Nanobody variants against the nitrogen regulator NrpRI

Target, NrpRI from Methanosarcina mazei: MMDPQIERKLIEIMRVIHESDKPIGARAIADELNNRGYDIGERAVRYHLRILDERGFTRKHGYAGRTLTDLGENEMNDALIGDRFGFVISRIEEMAFRTTYNPETDKGDVVVNISYFDKDDFETVIELISYTAHAGYMISPRVRIFEEDSLEMSLPPGKIGIATVCSVTFDGLLLKAGIPVEPAYGGILQIENKKPARFLDLISYSGTSIDPIKIFMNRTPTSVLEVLEKGEGKILANMRQINSSAYEMTGKILKKAEKVGLAGCITLGEIDEYLLGAPVETGKFGAAVVGGINGICALEETGIEIETNPISTMLDYQTMKEI

Starting nanobody (VHH): EVQLLESGGGLVQPGGSLRLSCAASGFTFSNYRMFWVRQAPGKGPEWVSGISYVGNYTWYADSVKGRFTISRDNSKNTLYLQMNSLRAEDTAVYYCAARWYWKGPFDHRGQGTLVTVSS

Computed backbone of the complex, before any changes:
Amino acid sequence: MMDPQIERKLIEIMRVIHESDKPIGARAIADELNNRGYDIGERAVRYHLRILDERGFTRKHGYAGRTLTDLGENEMNDALIGDRFGFVISRIEEMAFRTTYNPETDKGDVVVNISYFDKDDFETVIELISYTAHAGYMISPRVRIFEEDSLEMSLPPGKIGIATVCSVTFDGLLLKAGIPVEPAYGGILQIENKKPARFLDLISYSGTSIDPIKIFMNRTPTSVLEVLEKGEGKILANMRQINSSAYEMTGKILKKAEKVGLAGCITLGEIDEYLLGAPVETGKFGAAVVGGINGICALEETGIEIETNPISTMLDYQTMKEI
Amino acid sequence: EVQLLESGGGLVQPGGSLRLSCAASGFTFSNYRMFWVRQAPGKGPEWVSGISYVGNYTWYADSVKGRFTISRDNSKNTLYLQMNSLRAEDTAVYYCAARWYWKGPFDHRGQGTLVTVSS
Repeated sequence: MMDPQIERKLIEIMRVIHESDKPIGARAIADELNNRGYDIGERAVRYHLRILDERGFTRKHGYAGRTLTDLGENEMNDALIGDRFGFVISRIEEMAFRTTYNPETDKGDVVVNISYFDKDDFETVIELISYTAHAGYMISPRVRIFEEDSLEMSLPPGKIGIATVCSVTFDGLLLKAGIPVEPAYGGILQIENKKPARFLDLISYSGTSIDPIKIFMNRTPTSVLEVLEKGEGKILANMRQINSSAYEMTGKILKKAEKVGLAGCITLGEIDEYLLGAPVETGKFGAAVVGGINGICALEETGIEIETNPISTMLDYQTMKEI
Repeated sequence: EVQLLESGGGLVQPGGSLRLSCAASGFTFSNYRMFWVRQAPGKGPEWVSGISYVGNYTWYADSVKGRFTISRDNSKNTLYLQMNSLRAEDTAVYYCAARWYWKGPFDHRGQGTLVTVSS
């Protein structure tokens, strides 16, 4: 995994790029960082720029150098709040602790992702999210809609917000039963004959300040529509590790959640085995869970412009209605 | 045999109300999103309203928003349209329609019921 000092340097390099009026090259970045008191050479800057490119934070402009992408600009804005290694992990831990939803009573708060779209796309958004959730590629078929007159959310004119259940809700359910969950990877999962086959790509949660699922949305296209139409293709999914001592209890909790519509755990692994090609530590087992925003991915595949904030907030599940 | 049978149309004065019903049979009603579509004399079809599988989400054409309410009762395999504050331009044949897939043509469409709004 990534050295914490490397993550710090990535942030500082992005700051220099952010402050530039024009695309900026590795030599100029190194010179500016050295003027600020850092000790870094051009070769090290090029190494870090390749990491930023891979994460989707920077865009190359040939000989002119690099600029920040929209994702990179958002990361810089968030850096004012959390300039620390493991920010995504801390957010996941916070939201898991705040989860109060009880499948036995169908009461309590769940973790949600919030997405925004043009109100003129409302019918298509509802129909495709309904279809995707019904096909089993989202965490829950319950959603919540926020319009311009919402007291709970400030929306730009002409936009609608939609909350979809986030996979971290499962982490919260397990935690409430005394089962700690280690978020390991976000990834791209291959579906074959409507079944999970293997992870094609993985990003560790410990190596990023942005949710890997959001990174994949910007860099590696899914084919959720192809999965829906043909049973073949690529979806977003994430993988957790859980101590083997909780194996049977985890299975029971997930089955109870499934009965009330929280059916996003697509595969539960065997103890001490890799899960769909993703590494799992000795003494643990993996759980693969679909990304809560796969319906949003399907929408983006149709060309609809939609902005998503994953792991956004808590909502009372009873205010969310089945679509 | 699939059937969608609309009823409740008729003659009504401007400002009046009507409630349309659509009885469905021959398919699993709860597996379909349901719609009302209307066609005025000499005009093409116009989408009016839609409703999700369970009935928790509804959407409307701007021309009817605030005046019409779509609903469904999956236990009775019936779709409804409550039409209030009717206007002369609401005069049309109203059709019940069902769609399984998220886009494209309707899988099933009824025979329609005539609504005439006139003094």

The site centered on a target helix carrying Glu123, Glu127, Tyr131 and His134, alongside a strand (Val143 to Ile145) and the C-terminal tail (Lys321 to Ile323). Numbering is sequential along each chain, with no antibody scheme applied. All structures and binding changes came from computational modelling, and none was measured. Each trial was compared with the reference, the best design up to that point, beginning with the starting nanobody.

1. The Y101R+W102K variant was predicted to bind more weakly than the reference. Two aromatic residues in CDR3 became flexible and positively charged. Neither this variant nor the start could be placed reliably on the target, so contacts could not explain the drop.

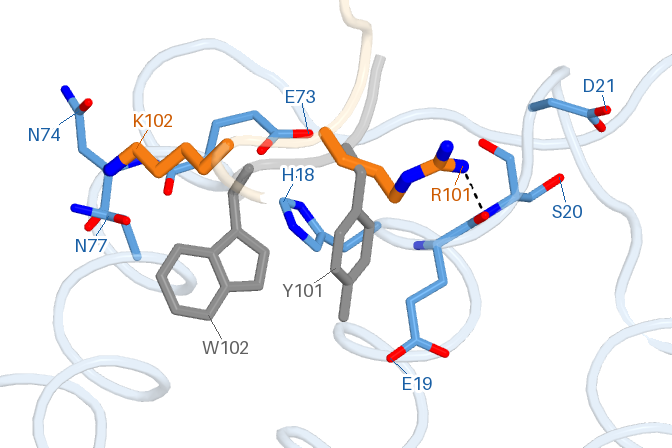
Y101R+W102K near target residues His18 to Asp21, Glu73, Asn74 and Asn77, with the old binder laid onto the new pose, old side chains gray, new ones orange and target residues blue. Each close-up shows one of several predicted models, with close polar atoms joined by dashes; the text follows the consensus of the predictions, so the two can differ.

2. Computed for R33H+W100G: weaker binding to the target. The pair removed a positive charge from CDR1 and a large ring from CDR3. Again there was no trustworthy pose to interpret, and the start remained the reference.

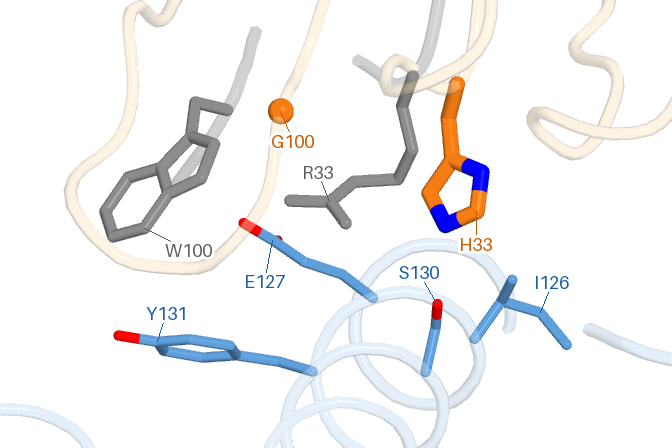
R33H+W100G with target residues Ile126, Glu127, Ser130 and Tyr131.

3. If V54T+W100Y is tested, it is expected to come out ahead of the reference. A credible pose emerged, in which Thr54 in CDR2 lay against the target's Glu322 and hydrogen-bonded to its backbone, while Tyr100 in CDR3 met the target's Tyr131. Threonine offers a hydroxyl that the similarly sized valine lacks, but either mutation could have been responsible. Both were carried forward.

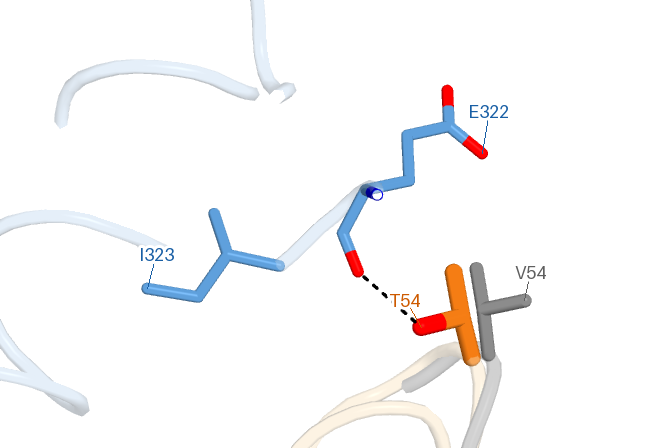
V54T with target residues Glu322 and Ile323.

4. As modelled, R99Q appeared to leave the nanobody far worse at binding. Arg99 in CDR3 had formed a salt bridge with the target's Glu127, and with neutral glutamine the pose became uncertain. This acidic part of the helix probably called for a positive partner.

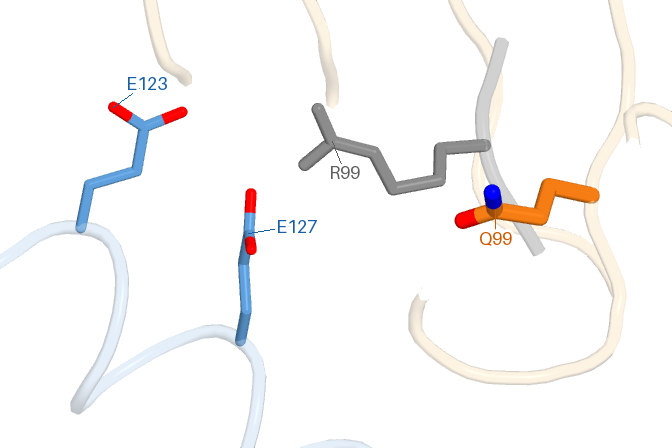
R99Q with target residues Glu123 and Glu127.

5. The F35Y+Y57E variant was predicted to bind much more weakly than the reference. The binder's Phe35 had rested against target Glu127. Tyr57 in CDR2 had contacted both strand and tail, hydrogen-bonding to the backbones of Val143 and Lys321. No reliable pose remained. Trading that well-connected ring for a carboxylate seemed the likelier cause, though the mutations were not separated.

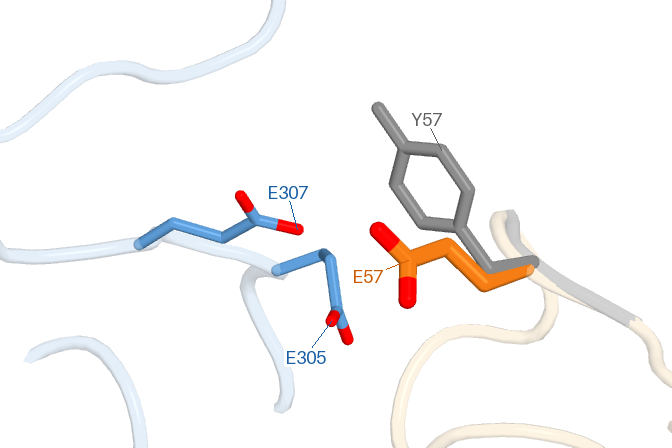
Y57E near target residues Glu305 and Glu307, with the old binder laid onto the new pose.

6. Computed for T54V+W102M: much weaker binding. Trp102 in CDR3 had nestled among the target's Glu127, Leu128, Tyr131, Leu225 and Thr302, a surface that slender methionine may have covered poorly. The return to valine also removed the hydroxyl at binder position 54, so either change could have unsettled the pose, which was no longer dependable.

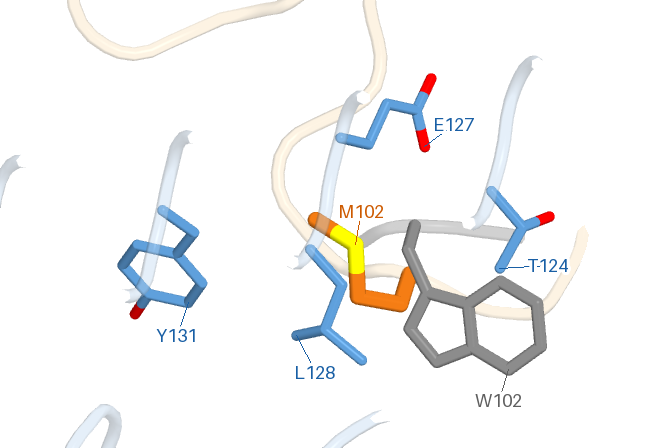
W102M with target residues Thr124, Glu127, Leu128 and Tyr131, the old binder overlaid on the new pose.

7. If T54V+W59D is tested, the prediction puts it far behind the reference. Trp59 in CDR2 had covered the target's Phe122, Glu123, Ile126 and Glu127, and the variant had no well-defined pose. Aspartate plausibly gave up that packing while bringing negative charge toward two glutamates, although losing Thr54 may also have contributed.

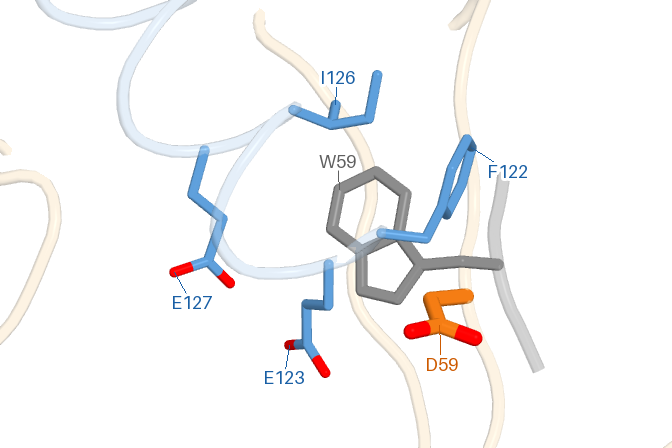
W59D with target residues Phe122, Glu123, Ile126 and Glu127.

8. As modelled, F35H+N56G appeared to make the nanobody better at binding. His35 hydrogen-bonded to target Glu127, where phenylalanine had offered only packing. Asn56 in CDR2 had leaned on target Lys321 and bonded to the Glu322 backbone, whereas Gly56 only grazed them. Nearby, the binder's Ser52 gained contact with target Ile323, and Tyr57 lost its hydrogen bond to target Lys321. A polar partner for Glu127, a more pliable CDR2, or both may have outweighed the lost bonds. Both mutations joined the reference.

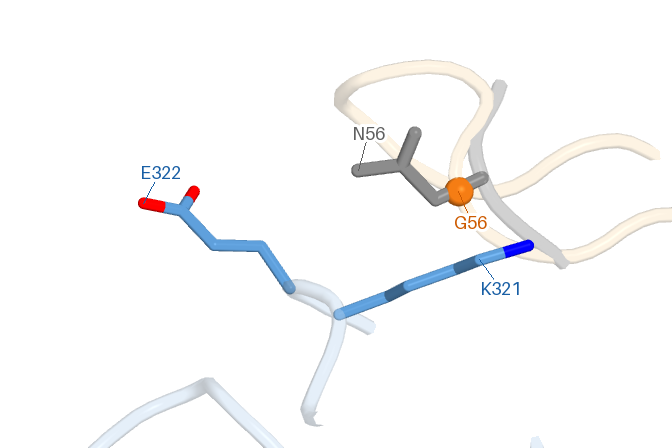
N56G with target residues Lys321 and Glu322.

9. The Y57K variant was predicted to show much weaker binding than the reference. Tyr57 had hydrogen-bonded to the backbone of target Val143 and fitted against Val143, Ile145 and the tail. With lysine, the binder could not be positioned with confidence. This single mutation suggested that a charged chain was a poor substitute for the ring and its hydroxyl, consistent with trial 5.

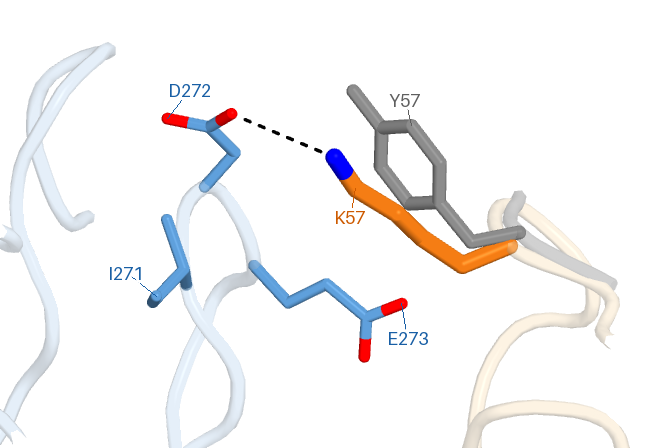
Y57K near target residues Ile271, Asp272 and Glu273, with the old binder laid onto the new pose.

10. Computed for Y100L: weaker binding to the target. Tyr100 had sat against target Tyr131, which leucine hardly reached, and the binder's Arg99 lost its salt bridge to Glu127. Tyrosine probably matched the neighboring ring better and may have helped hold CDR3 in place.

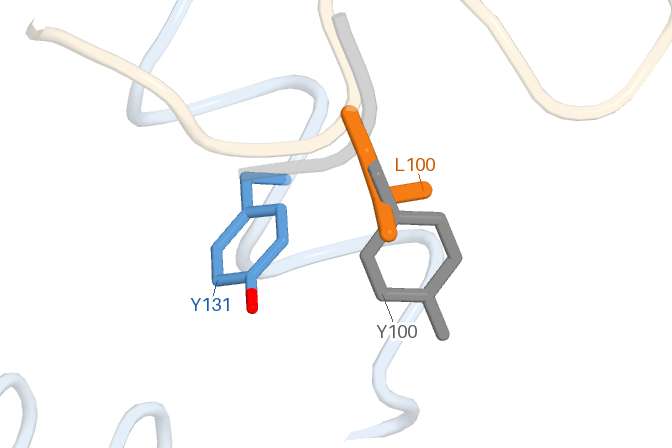
Y100L with target residue Tyr131.

11. If S52T is tested, it is expected to finish far ahead of the reference. Thr52 in CDR2 contacted target Ile323 just as serine had, while Asn31 in CDR1 gained a hydrogen bond to target His134. The extra methyl group may have tightened the fit or steadied the loop, but the contacts did not fully explain so large a gain. This variant became the reference.

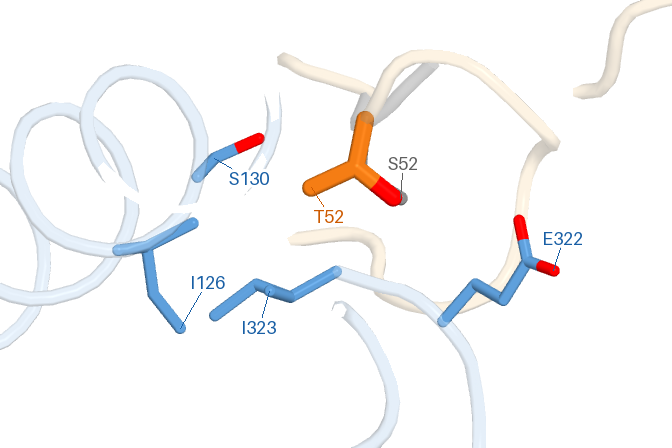
S52T with target residues Ile126, Ser130, Glu322 and Ile323.

12. As modelled, R99K appeared to leave binding about the same. Lys99 still lay against target Glu127, though without the salt bridge. Taken with the glutamine result, this suggested that positive charge mattered more than that particular bridge. The reference kept Arg99.

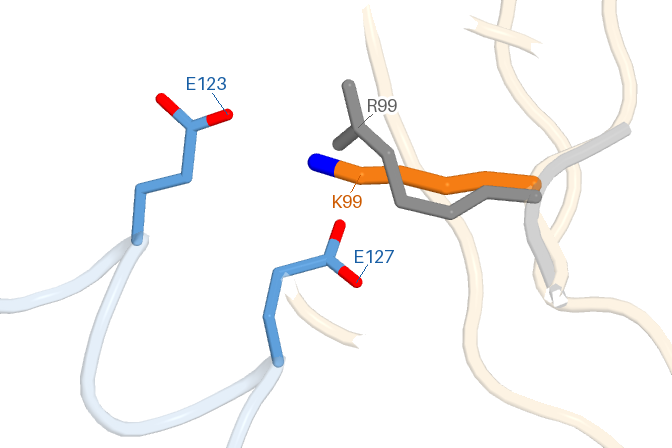
R99K with target residues Glu123 and Glu127.

13. The G56Y variant was predicted to bind far more weakly than the reference. Tyr56 pressed against target Lys321, which glycine had only brushed. The binder's Trp47 also reached target Glu123, and Thr54 regained contacts with target Glu322 that had lapsed in the reference, but Asn31 lost its bond to target His134. The bulky ring may have shifted the binder into a poorer fit despite the added contacts.

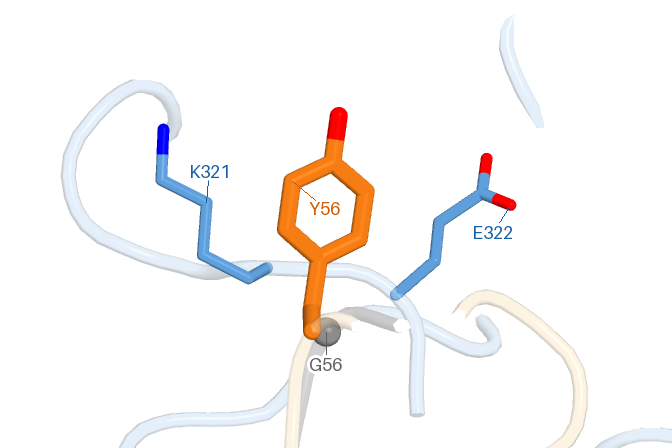
G56Y with target residues Lys321 and Glu322.

14. Computed for Y53G+G56Y: much weaker binding. Tyr53 in CDR2 had rested on target Ser130 and His134, while Gly53 made no lasting contact. Tyr56, Thr54 and Asn31 behaved as in trial 13, and the binder's Arg33 gained a hydrogen bond to target Ser130. Since G56Y alone had already ranked far lower, the cost of removing Tyr53 remained unclear.

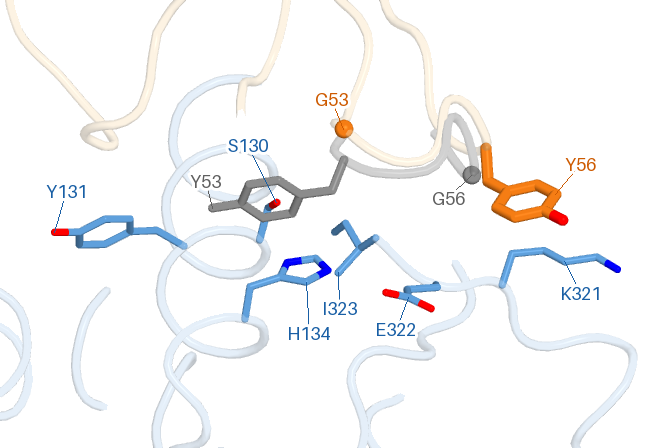
Y53G+G56Y with target residues Ser130, Tyr131, His134 and Lys321 to Ile323.

The best design overall came from trial 11 and carried F35H+S52T+V54T+N56G+W100Y. It had a confidently modelled interface and was predicted to bind far better than the start.

Final sequence: EVQLLESGGGLVQPGGSLRLSCAASGFTFSNYRMHWVRQAPGKGPEWVSGITYTGGYTWYADSVKGRFTISRDNSKNTLYLQMNSLRAEDTAVYYCAARYYWKGPFDHRGQGTLVTVSS

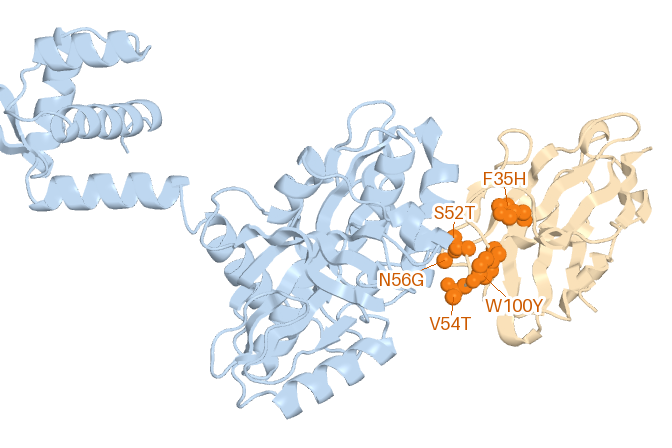
The whole final complex, with the target pale blue, the binder pale orange and the side chains that differ from the start as orange spheres.

For this target, the predictions favor surrounding Glu127 with positive or hydrogen-bonding binder residues: Arg33, His35, and arginine or lysine at 99. Aromatic residues supplied most of the packing, with the binder's Trp59 and Trp102 along the target helix, Tyr100 and Tyr101 against its Tyr131, and Tyr57 spanning strand and tail. The binder's Tyr53 and Asn31 engaged target His134. In CDR2, the favored design had threonine at 52 and glycine at 56, plus Thr54, whose own contribution was never isolated.

The predictions argue against neutral glutamine at 99, a charged residue at 57, leucine at 100 and a bulky ring at 56. Replacing Trp59 or Trp102 also looked costly, though that evidence came only from paired mutations.